# Reshaping a minibinder against a rolling circle replication-associated protein

A tryptophan on a helix near the target's N terminus sits at the heart of this site, with a second tryptophan one turn away and a strand running alongside. The target is a rolling circle replication-associated protein from Allomuricauda oceanensis, possibly just one domain of it. All structures and outcomes here are computed, and none has been tested by experiment.

Target sequence: MYTLESNKLVKEWGSWLGSMSWDYFVTITYKFDVTMKQNQRLMNDLSNYLHSSGEGICVFWVTESAYGKAHTHNHMLVMGPNIYRLIFNFFNKRKLISDKFVRFLKYRKNLGANFYVAKYLGSAYTDYGLINTTLK

Starting binder, 78 residues: MSKKEKKIAYYEKQIRLIKFALDFLSLQLDYDLKKSKKAGGKDKKVLKKIKETKRHMKRFKELLKIHEKALEKVKKSN

Folding the sequences together gives this model.
């Protein structure tokens, strides 16, 4: 019963995310173990950083854990002027990534990254957020 | 955690997710309505965006009702 309801919710989230004009799909595997609480604080810092840039930016992020609360991975849909450089600089300055653990893929609507990211929202070990500097 | 408690936590998480989407869609709608008013109601791209936003809001509101009813059913079960 609730599995059917979950599938409908994930589908609607995927459809909604797919209605936005994303520039990149980003996957970040942290260099060190980052807990869900630490990642939430990091995403709050990212939000403040992006808001201070003065650019119109939107980021949807989902964090999932392969072993519960350890070894978190971020999946992000991102758009806005200079978003590639802003995201990379934020994480690189904090020495949280290396070139091997960051994937910036140009967003292609037909490849389904919107639904891929939405699938994680149905999982028990996920966190999520939306940053939009335009909608203040 | 009991099986019942796990179900409650699951539905509460889903409801928070739906409410998060509705809050954001409401902000987007307000923004696009103001943008449409500034354009005298003649910007067809903004009007299409407004229609899409309202459609998503309607579907999330339906999902909210379904999940709220399911949560109450679980709370009443033994």
């Amino acid at each position: 019963m609730y599995t059917l309801e979950s599938n409908k919710l994930v589908k609607e989230w995927g459809s909604w995310l797919g209605s936005m004009s994303w520039d990149y799909f980003v996957t970040i595997t942290y260099k060190f173990d980052v807990t869900m609480k630490q990642n939430q604080r990091l995403m709050n810092d990212l939000s403040n950083y992006l808001h201070s840039s003065g650019e119109g930016i939107c980021v949807f992020w989902v964090t999932e854990s392969a072993y519960g609360k350890a070894h978190t991975h971020n999946h992000m849909l991102v758009m806005g002027p200079n978003i590639y450089r802003l995201i990379f600089n934020f994480f690189n300055k904090r020495k949280l990534i290396s070139d091997k653990f960051v994937r910036f893929l140009k967003y292609r609507k037909n490849l389904g990254a919107n639904f891929y990211v939405a699938k994680y929202l149905g999982s028990a070990y996920t966190d999520y957020g939306l940053i939009n500097t335009t909608l203040k | 955690m009991s099986k019942k408690e796990k179900k409650i936590a699951y539905y509460e998480k889903q409801i928070r997710l739906i409410k998060f989407a509705l809050d954001f869609l409401s902000l987007q709608l307000d923004y696009d309505l103001k943008k449409s008013k500034k354009a005298g109601g003649k910007d067809k791209k903004v009007l299409k965006k407004i229609k899409e936003t309202k459609r998503h809001m309607k579907r999330f509101k339906e999902l909210l009702k379904i999940h709220e009813k399911a949560l109450e059913k679980v709370k009443k079960s033994n």

The binder presents two helices. The first (positions 7 to 31 concern us) runs from the target's N-terminal loop past Trp13, Trp16 and the strand at Tyr128 to Leu130. The second (positions 49 to 67) follows the target helix bearing Glu5, Leu9 and Glu12. Every swap is made in the binder and judged against the current lead, initially the starting design.

## Round 1: isoleucine 66 to glutamine, histidine 67 to isoleucine

Both second-helix residues rest against the target's Glu5. The variant comes out far behind in the prediction, with no reliable placement on the target. Losing the histidine's polar ring beside an acid may matter, but the swaps cannot be separated.

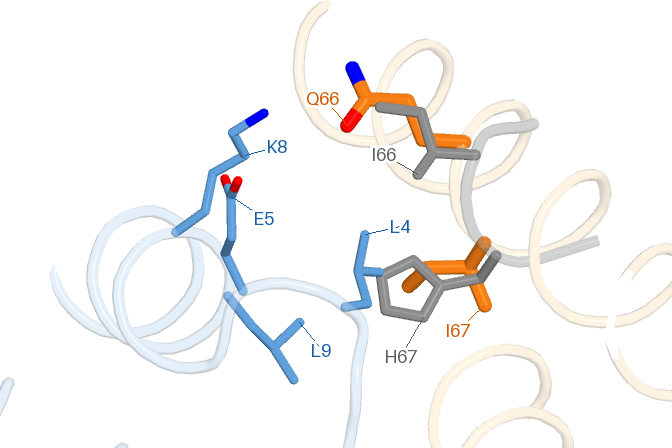
Histidine 67 to isoleucine and isoleucine 66 to glutamine near target Glu5 and Leu9, with old side chains gray, new ones orange and target residues blue. In every panel, a dashed line is a polar contact in that particular model; some don't hold up in repeat predictions, and the text doesn't count them.

## Round 2: tyrosine 11 to glutamate, arginine 16 to leucine, alanine 21 to serine, leucine 27 to isoleucine

Tyr11 leans on target Tyr2 and hydrogen-bonds to Glu5, while Ala21 nestles against both target tryptophans. Arg16 and Leu27 only graze target Tyr128 and Leu135, respectively. The predicted effect is strongly negative, and the binding mode becomes uncertain. Placing a glutamate beside the target's Glu5 is one plausible cause.

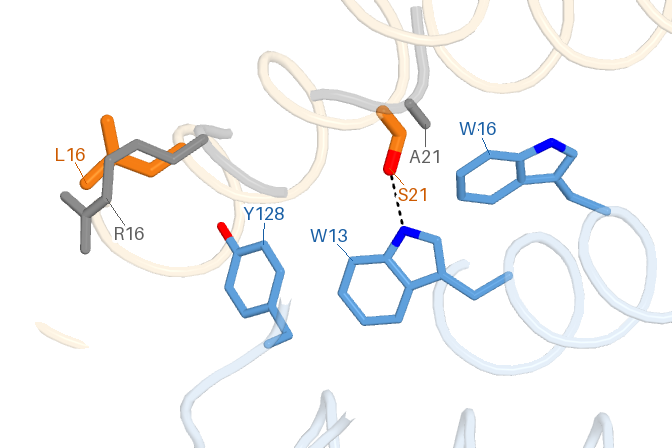
Alanine 21 to serine and arginine 16 to leucine, with target Trp13, Trp16 and Tyr128.

## Round 3: tyrosine 10 to glutamine, tyrosine 11 to lysine, leucine 25 to proline, lysine 49 to alanine

Both tyrosines cover target Tyr2, and Tyr10 hydrogen-bonds to its backbone and to Ser6. Leu25 touches target Trp16; Lys49 has no regular partner. This design ranks far lower and finds no dependable pose. Removing both rings could loosen this end, and proline may strain the helix.

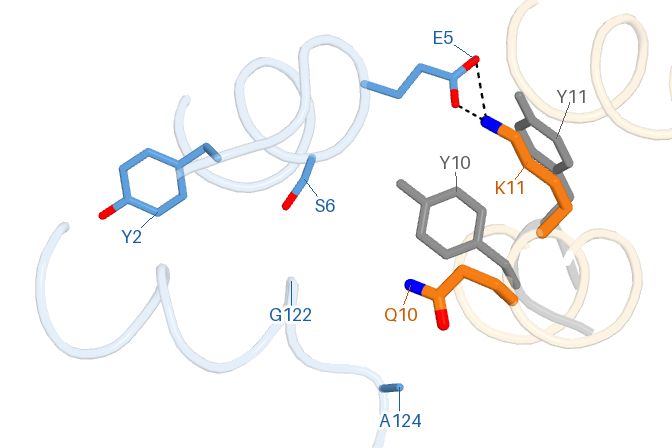
Tyrosine 10 to glutamine and tyrosine 11 to lysine, with target Tyr2, Glu5 and Ser6.

## Round 4: phenylalanine 20 to glutamine, phenylalanine 24 to isoleucine, arginine 59 to tyrosine, phenylalanine 60 to tyrosine

Phe20 and Phe24 bridge from the target's tryptophans to its strand. Arg59 lies against target Glu12, and Phe60 against Leu9, Glu12 and both tryptophans. The modelled interface deteriorates sharply, leaving no trustworthy pose. Adding polar groups at 20 and 60 probably disturbs the hydrophobic core.

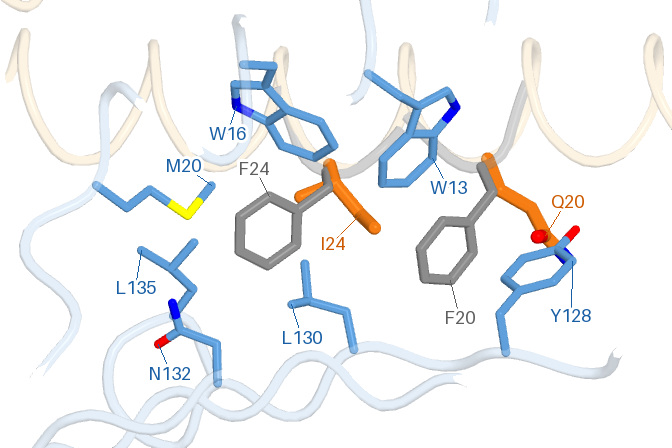
Phenylalanine 24 to isoleucine and phenylalanine 20 to glutamine, overlaid on the earlier pose, with target Trp13, Trp16 and Leu130.

## Round 5: arginine 16 to glutamate, leucine 25 to lysine

Arg16 brushes target Tyr128, and Leu25 sits against Trp16. The pair falls far behind in the prediction, and its placement is unresolved. Either charge change could be responsible; the contacts cannot say.

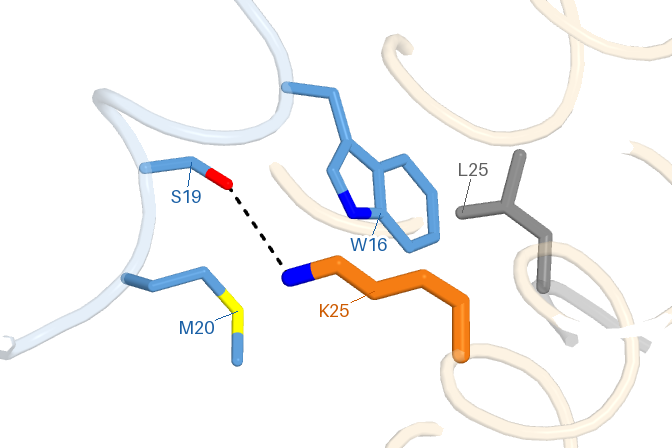
Leucine 25 to lysine beside target Trp16, Ser19 and Met20.

## Round 6: phenylalanine 20 to tyrosine, leucine 63 to phenylalanine

Phe20 fits between target Trp13 and the strand, while Leu63 meets Lys8, Leu9 and Glu12. Conservative as the swaps look, the predicted effect is large and negative, with no convincing pose. Both add bulk where room may be short.

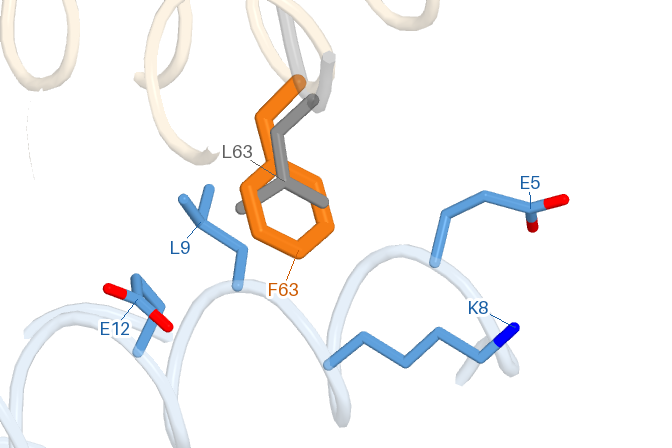
Leucine 63 to phenylalanine, with target Lys8, Leu9 and Glu12.

## Round 7: phenylalanine 24 to aspartate

Phe24 spans the target's Trp16, Leu130, Asn132 and Leu135. The variant ranks lower. Aspartate reaches only Trp16 and Leu130, and a short, charged side chain probably pays to shed water beside these nonpolar groups.

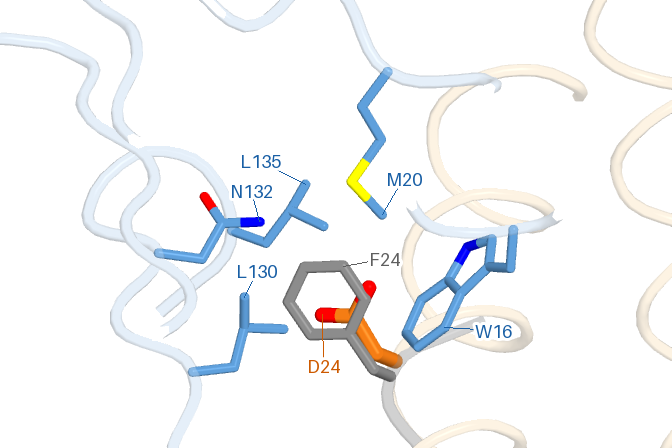
Phenylalanine 24 to aspartate, with target Trp16, Leu130, Asn132 and Leu135.

## Round 8: leucine 17 to isoleucine, alanine 21 to leucine

Leu17 sits among target Leu9, Trp13, Leu121 and Tyr128, and Ala21 faces the tryptophans. The modelled interface deteriorates badly. Ile17 loses the target's Leu9 and Leu121, while Leu21 finds no new partner. Early branching may spoil the fit at 17, and leucine may crowd 21.

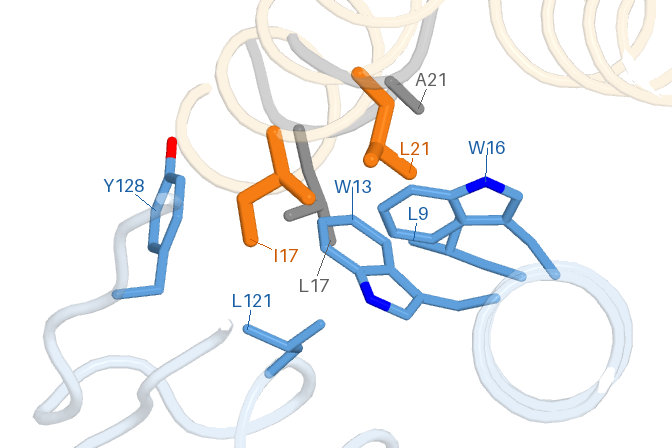
Leucine 17 to isoleucine and alanine 21 to leucine, with target Leu9, Trp13, Trp16 and Leu121.

## Round 9: leucine 25 to glutamine, arginine 59 to lysine

Leu25 contacts target Trp16, and Arg59 contacts Glu12. This design comes out far ahead in the prediction and becomes the current lead. Both replacements keep those partners, and the binder's His56 loses its hydrogen bond to target Glu12, so the contacts do not explain the gain. Perhaps glutamine suits a partly exposed edge of the tryptophan.

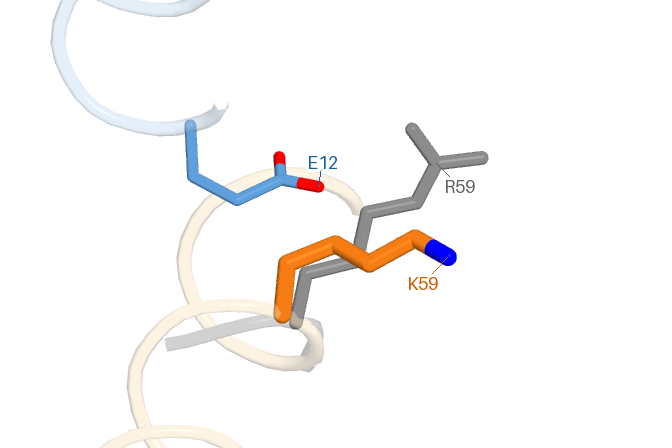
Arginine 59 to lysine beside target Glu12.

## Round 10: glutamine 25 to methionine, glutamine 28 to leucine

Gln25 rests on target Trp16, and Gln28 on Leu135. The predicted effect is heavily negative. Met25 stays on Trp16, but Leu28 leaves Leu135 and only skims the tryptophan. The binder's Phe24 gains target Met20 and Cys58 while its Leu17 loses Leu9, suggesting that the greasier surface settles the helix differently.

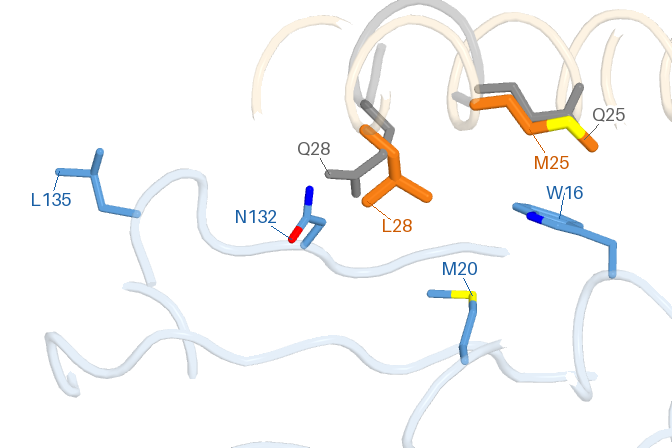
Glutamine 28 to leucine and glutamine 25 to methionine, with target Trp16, Met20 and Leu135.

## Round 11: phenylalanine 24 to glutamine

In the current lead, Phe24 touches target Trp16 and Leu130. The modelled interface improves, and the swap is carried forward. Gln24 keeps both partners, although the binder's Gln28 slips off Leu135. Evidently no ring is needed here, and the contrast with aspartate, tried on the starting design, suggests that charge is the greater problem.

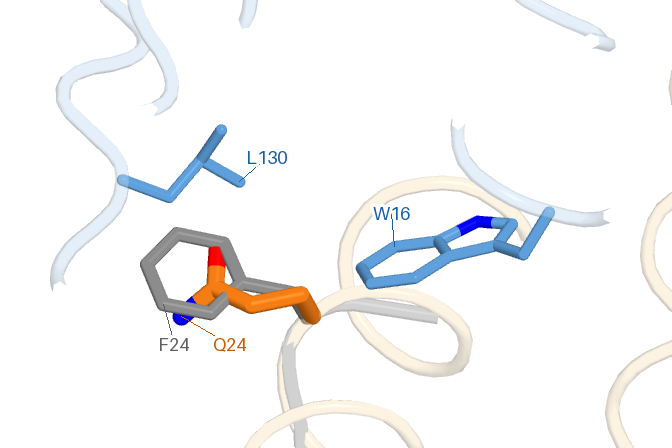
Phenylalanine 24 to glutamine, with target Trp16 and Leu130.

## Round 12: lysine 7 to methionine, glutamine 25 to methionine, glutamine 28 to arginine, leucine 63 to phenylalanine

Lys7 touches target Tyr2, Gln25 touches Trp16, Gln28 grazes Asn132 and Leu135, and Leu63 lies along the target helix. The combination ranks much lower. Met7 loses contact, Arg28 settles on Leu135, and Met25 and Phe63 keep the old partners. Both of those last swaps appeared in earlier losses, which makes them suspects.

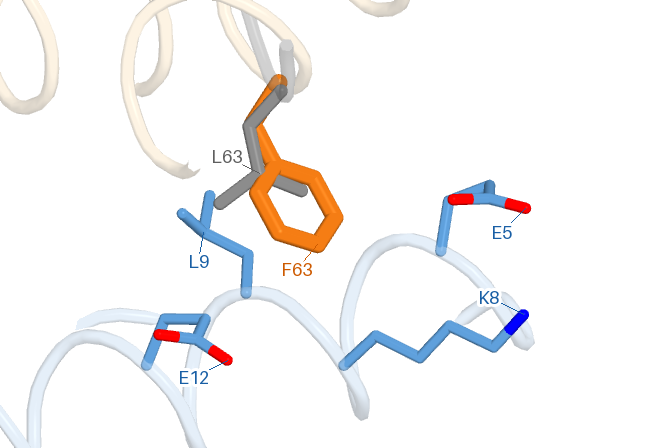
Leucine 63 to phenylalanine, with target Glu5, Lys8, Leu9 and Glu12.

## Round 13: lysine 13 to asparagine, phenylalanine 20 to lysine, glutamine 25 to leucine, leucine 63 to isoleucine

Lys13 hydrogen-bonds to the target backbone at Leu121 and Ser123. Phe20 covers target Trp13 and the strand, Gln25 meets Trp16, and Leu63 meets Lys8, Leu9 and Glu12. The prediction puts this variant well behind. Asn13 bonds instead to the target backbone at Ala124 and Thr126, while Leu25 and Ile63 keep their partners. Lys20 forms a salt bridge with target Asp127 but abandons Trp13, probably a poor trade.

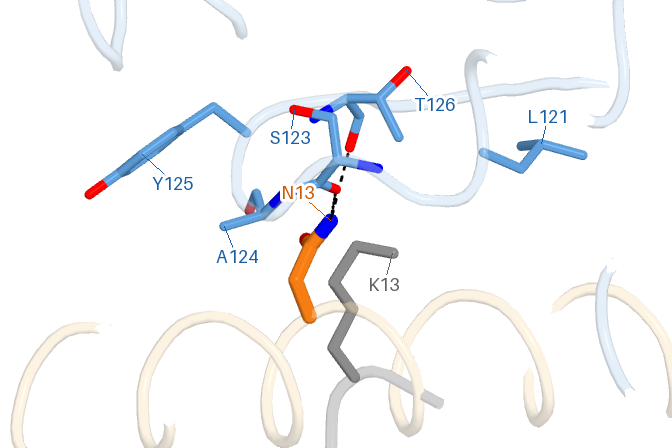
Lysine 13 to asparagine beside the target loop from Leu121 to Thr126.

## Round 14: lysine 13 to glycine, glutamine 14 to valine, glutamine 25 to valine, histidine 67 to arginine

Lys13 holds the target's Leu121 loop, and Gln14, Gln25 and His67 touch target Leu9, Trp16 and Glu5, respectively. The modelled interface deteriorates markedly. Arg67 gains a salt bridge to Glu5 and Val25 stays on Trp16, but Gly13 releases the loop and Val14 hardly reaches Leu9. Glycine and valine may also weaken the first helix.

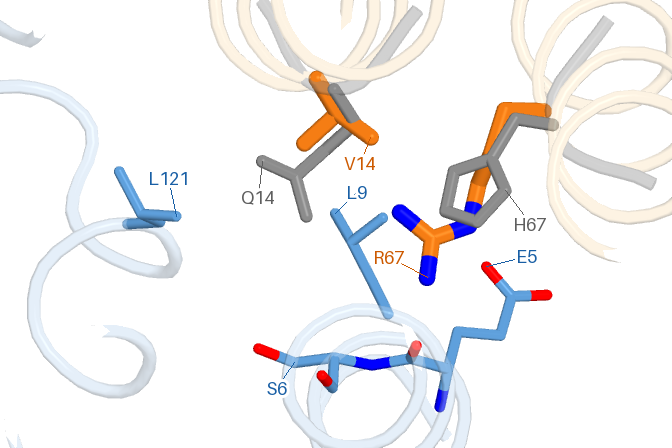
Histidine 67 to arginine and glutamine 14 to valine, with target Glu5 and Leu9.

## Round 15: phenylalanine 20 to lysine, glutamine 25 to leucine, tyrosine 31 to histidine, histidine 67 to isoleucine

Phe20 lies between target Trp13 and the strand; Gln25, Tyr31 and His67 meet target Trp16, Leu135 and Glu5, respectively. The predicted effect is negative. The binder shifts, with Lys20 now on target Leu130, Leu25 still on Trp16, His31 disengaged and Ile67 scarcely in contact. Losing the ring at 20 may let the helix slide.

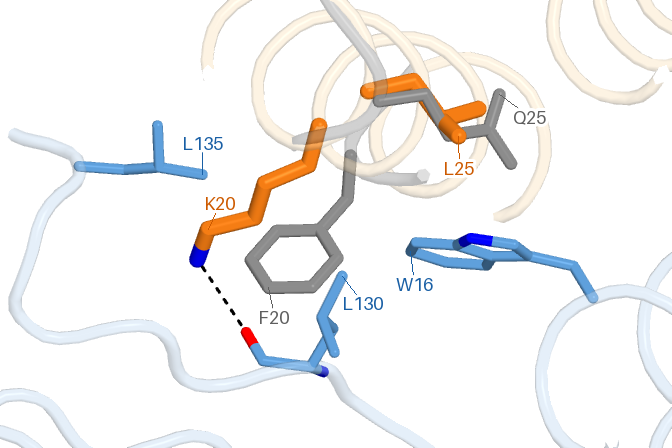
Phenylalanine 20 to lysine and glutamine 25 to leucine near target Trp16 and Leu130, with the old binder overlaid on the new pose.

## Round 16: phenylalanine 20 to tryptophan, glutamate 52 to arginine

Phe20 contacts target Trp13 and Tyr128 to Leu130, while Glu52 just reaches Ser19. The design ranks lower. Arg52 remains marginal, and Trp20 adds the target's Trp16 and Phe60. However, the binder's Tyr10 and Lys13 lose bonds to the target backbone, as though the larger ring nudges the helix out of place.

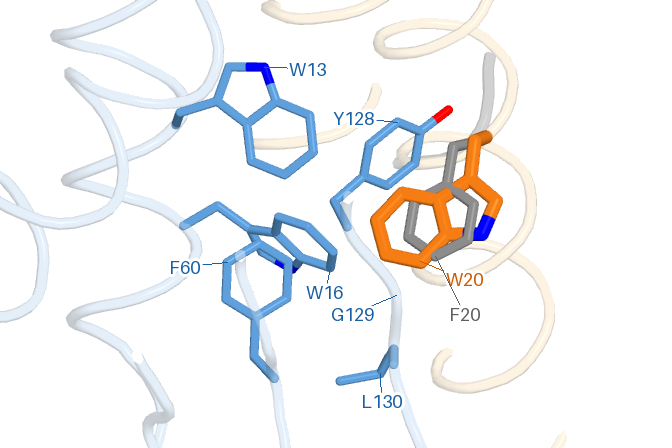
Phenylalanine 20 to tryptophan, with target Trp13, Trp16, Phe60 and Tyr128 to Leu130.

## Round 17: alanine 21 to proline, glutamine 24 to alanine

Ala21 faces both target tryptophans, and Gln24 touches Trp16 and Leu130. The prediction is essentially level, so the current lead stays. Pro21 keeps both tryptophans, while Ala24 loses Leu130. The binder's Leu17 backbone now hydrogen-bonds to target Trp13, plausibly because proline, lacking an amide hydrogen, frees the carbonyl one turn back.

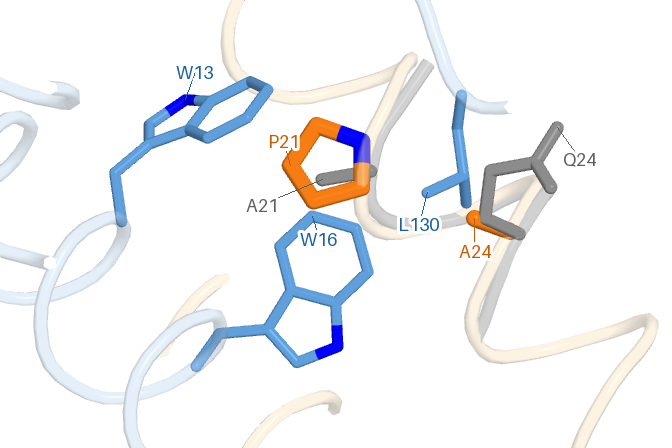
Alanine 21 to proline and glutamine 24 to alanine, with target Trp13, Trp16 and Leu130.

## Round 18: tyrosine 10 to phenylalanine, lysine 13 to tyrosine, isoleucine 18 to threonine, alanine 21 to proline

Tyr10 rests on target Tyr2 and bonds to its backbone, Lys13 holds the Leu121 loop, Ile18 touches Leu9, and Ala21 faces the tryptophans. The variant comes out ahead in the prediction and takes the lead. Phe10 spreads across target Met1, Tyr2, Thr3 and Ser6, while Tyr13 preserves the loop bonds and adds packing against Ser123. Thr18 and Pro21 keep the old partners, and the bond from binder Leu17 to target Trp13 reappears. Broader packing on the loops may help, though no swap can be credited alone.

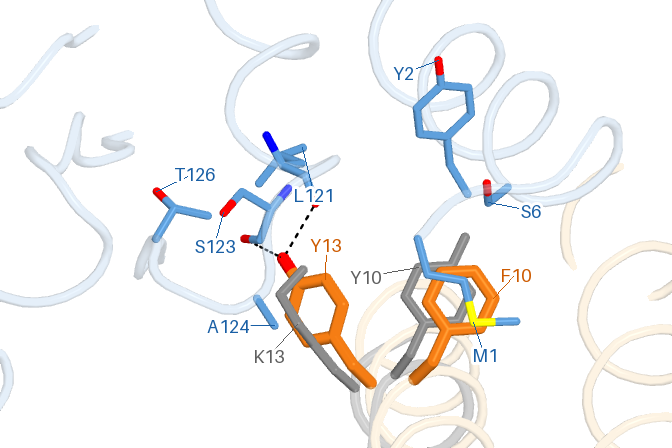
Lysine 13 to tyrosine and tyrosine 10 to phenylalanine, with target Met1, Tyr2, Leu121 and Ser123.

## What the target wants

The best design combines the swaps from rounds 9, 11 and 18. It ranks far above the start, with a confidently predicted interface.

Final sequence: MSKKEKKIAFYEYQIRLTKFPLDQQSLQLDYDLKKSKKAGGKDKKVLKKIKETKRHMKKFKELLKIHEKALEKVKKSN

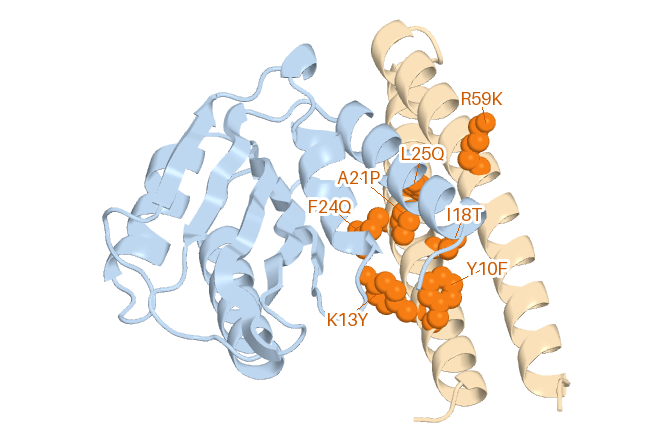
The final complex, with the target pale blue, the binder pale orange and side chains that differ from the start as orange spheres.

The predictions favor a closely fitted hydrophobic core, with binder Leu17, Phe20 and Phe60 around target Trp13, and Leu63 against Leu9. Position 21 seems to need something compact and nonpolar, alanine or proline. Beside target Trp16 they favor neutral glutamines at binder positions 24 and 25, with Lys59 nearby against target Glu12. At the target's loops, the preferred binder has aromatics at 10 and 13, the latter able to hydrogen-bond to the backbone.

The predictions disfavor aspartate at 24 and, on evidence from combined swaps, any replacement tried for Phe20, extra bulk at 63, and hydrophobic substitutes for Gln25. New salt bridges at the margins do not appear to repay lost packing and backbone hydrogen bonds.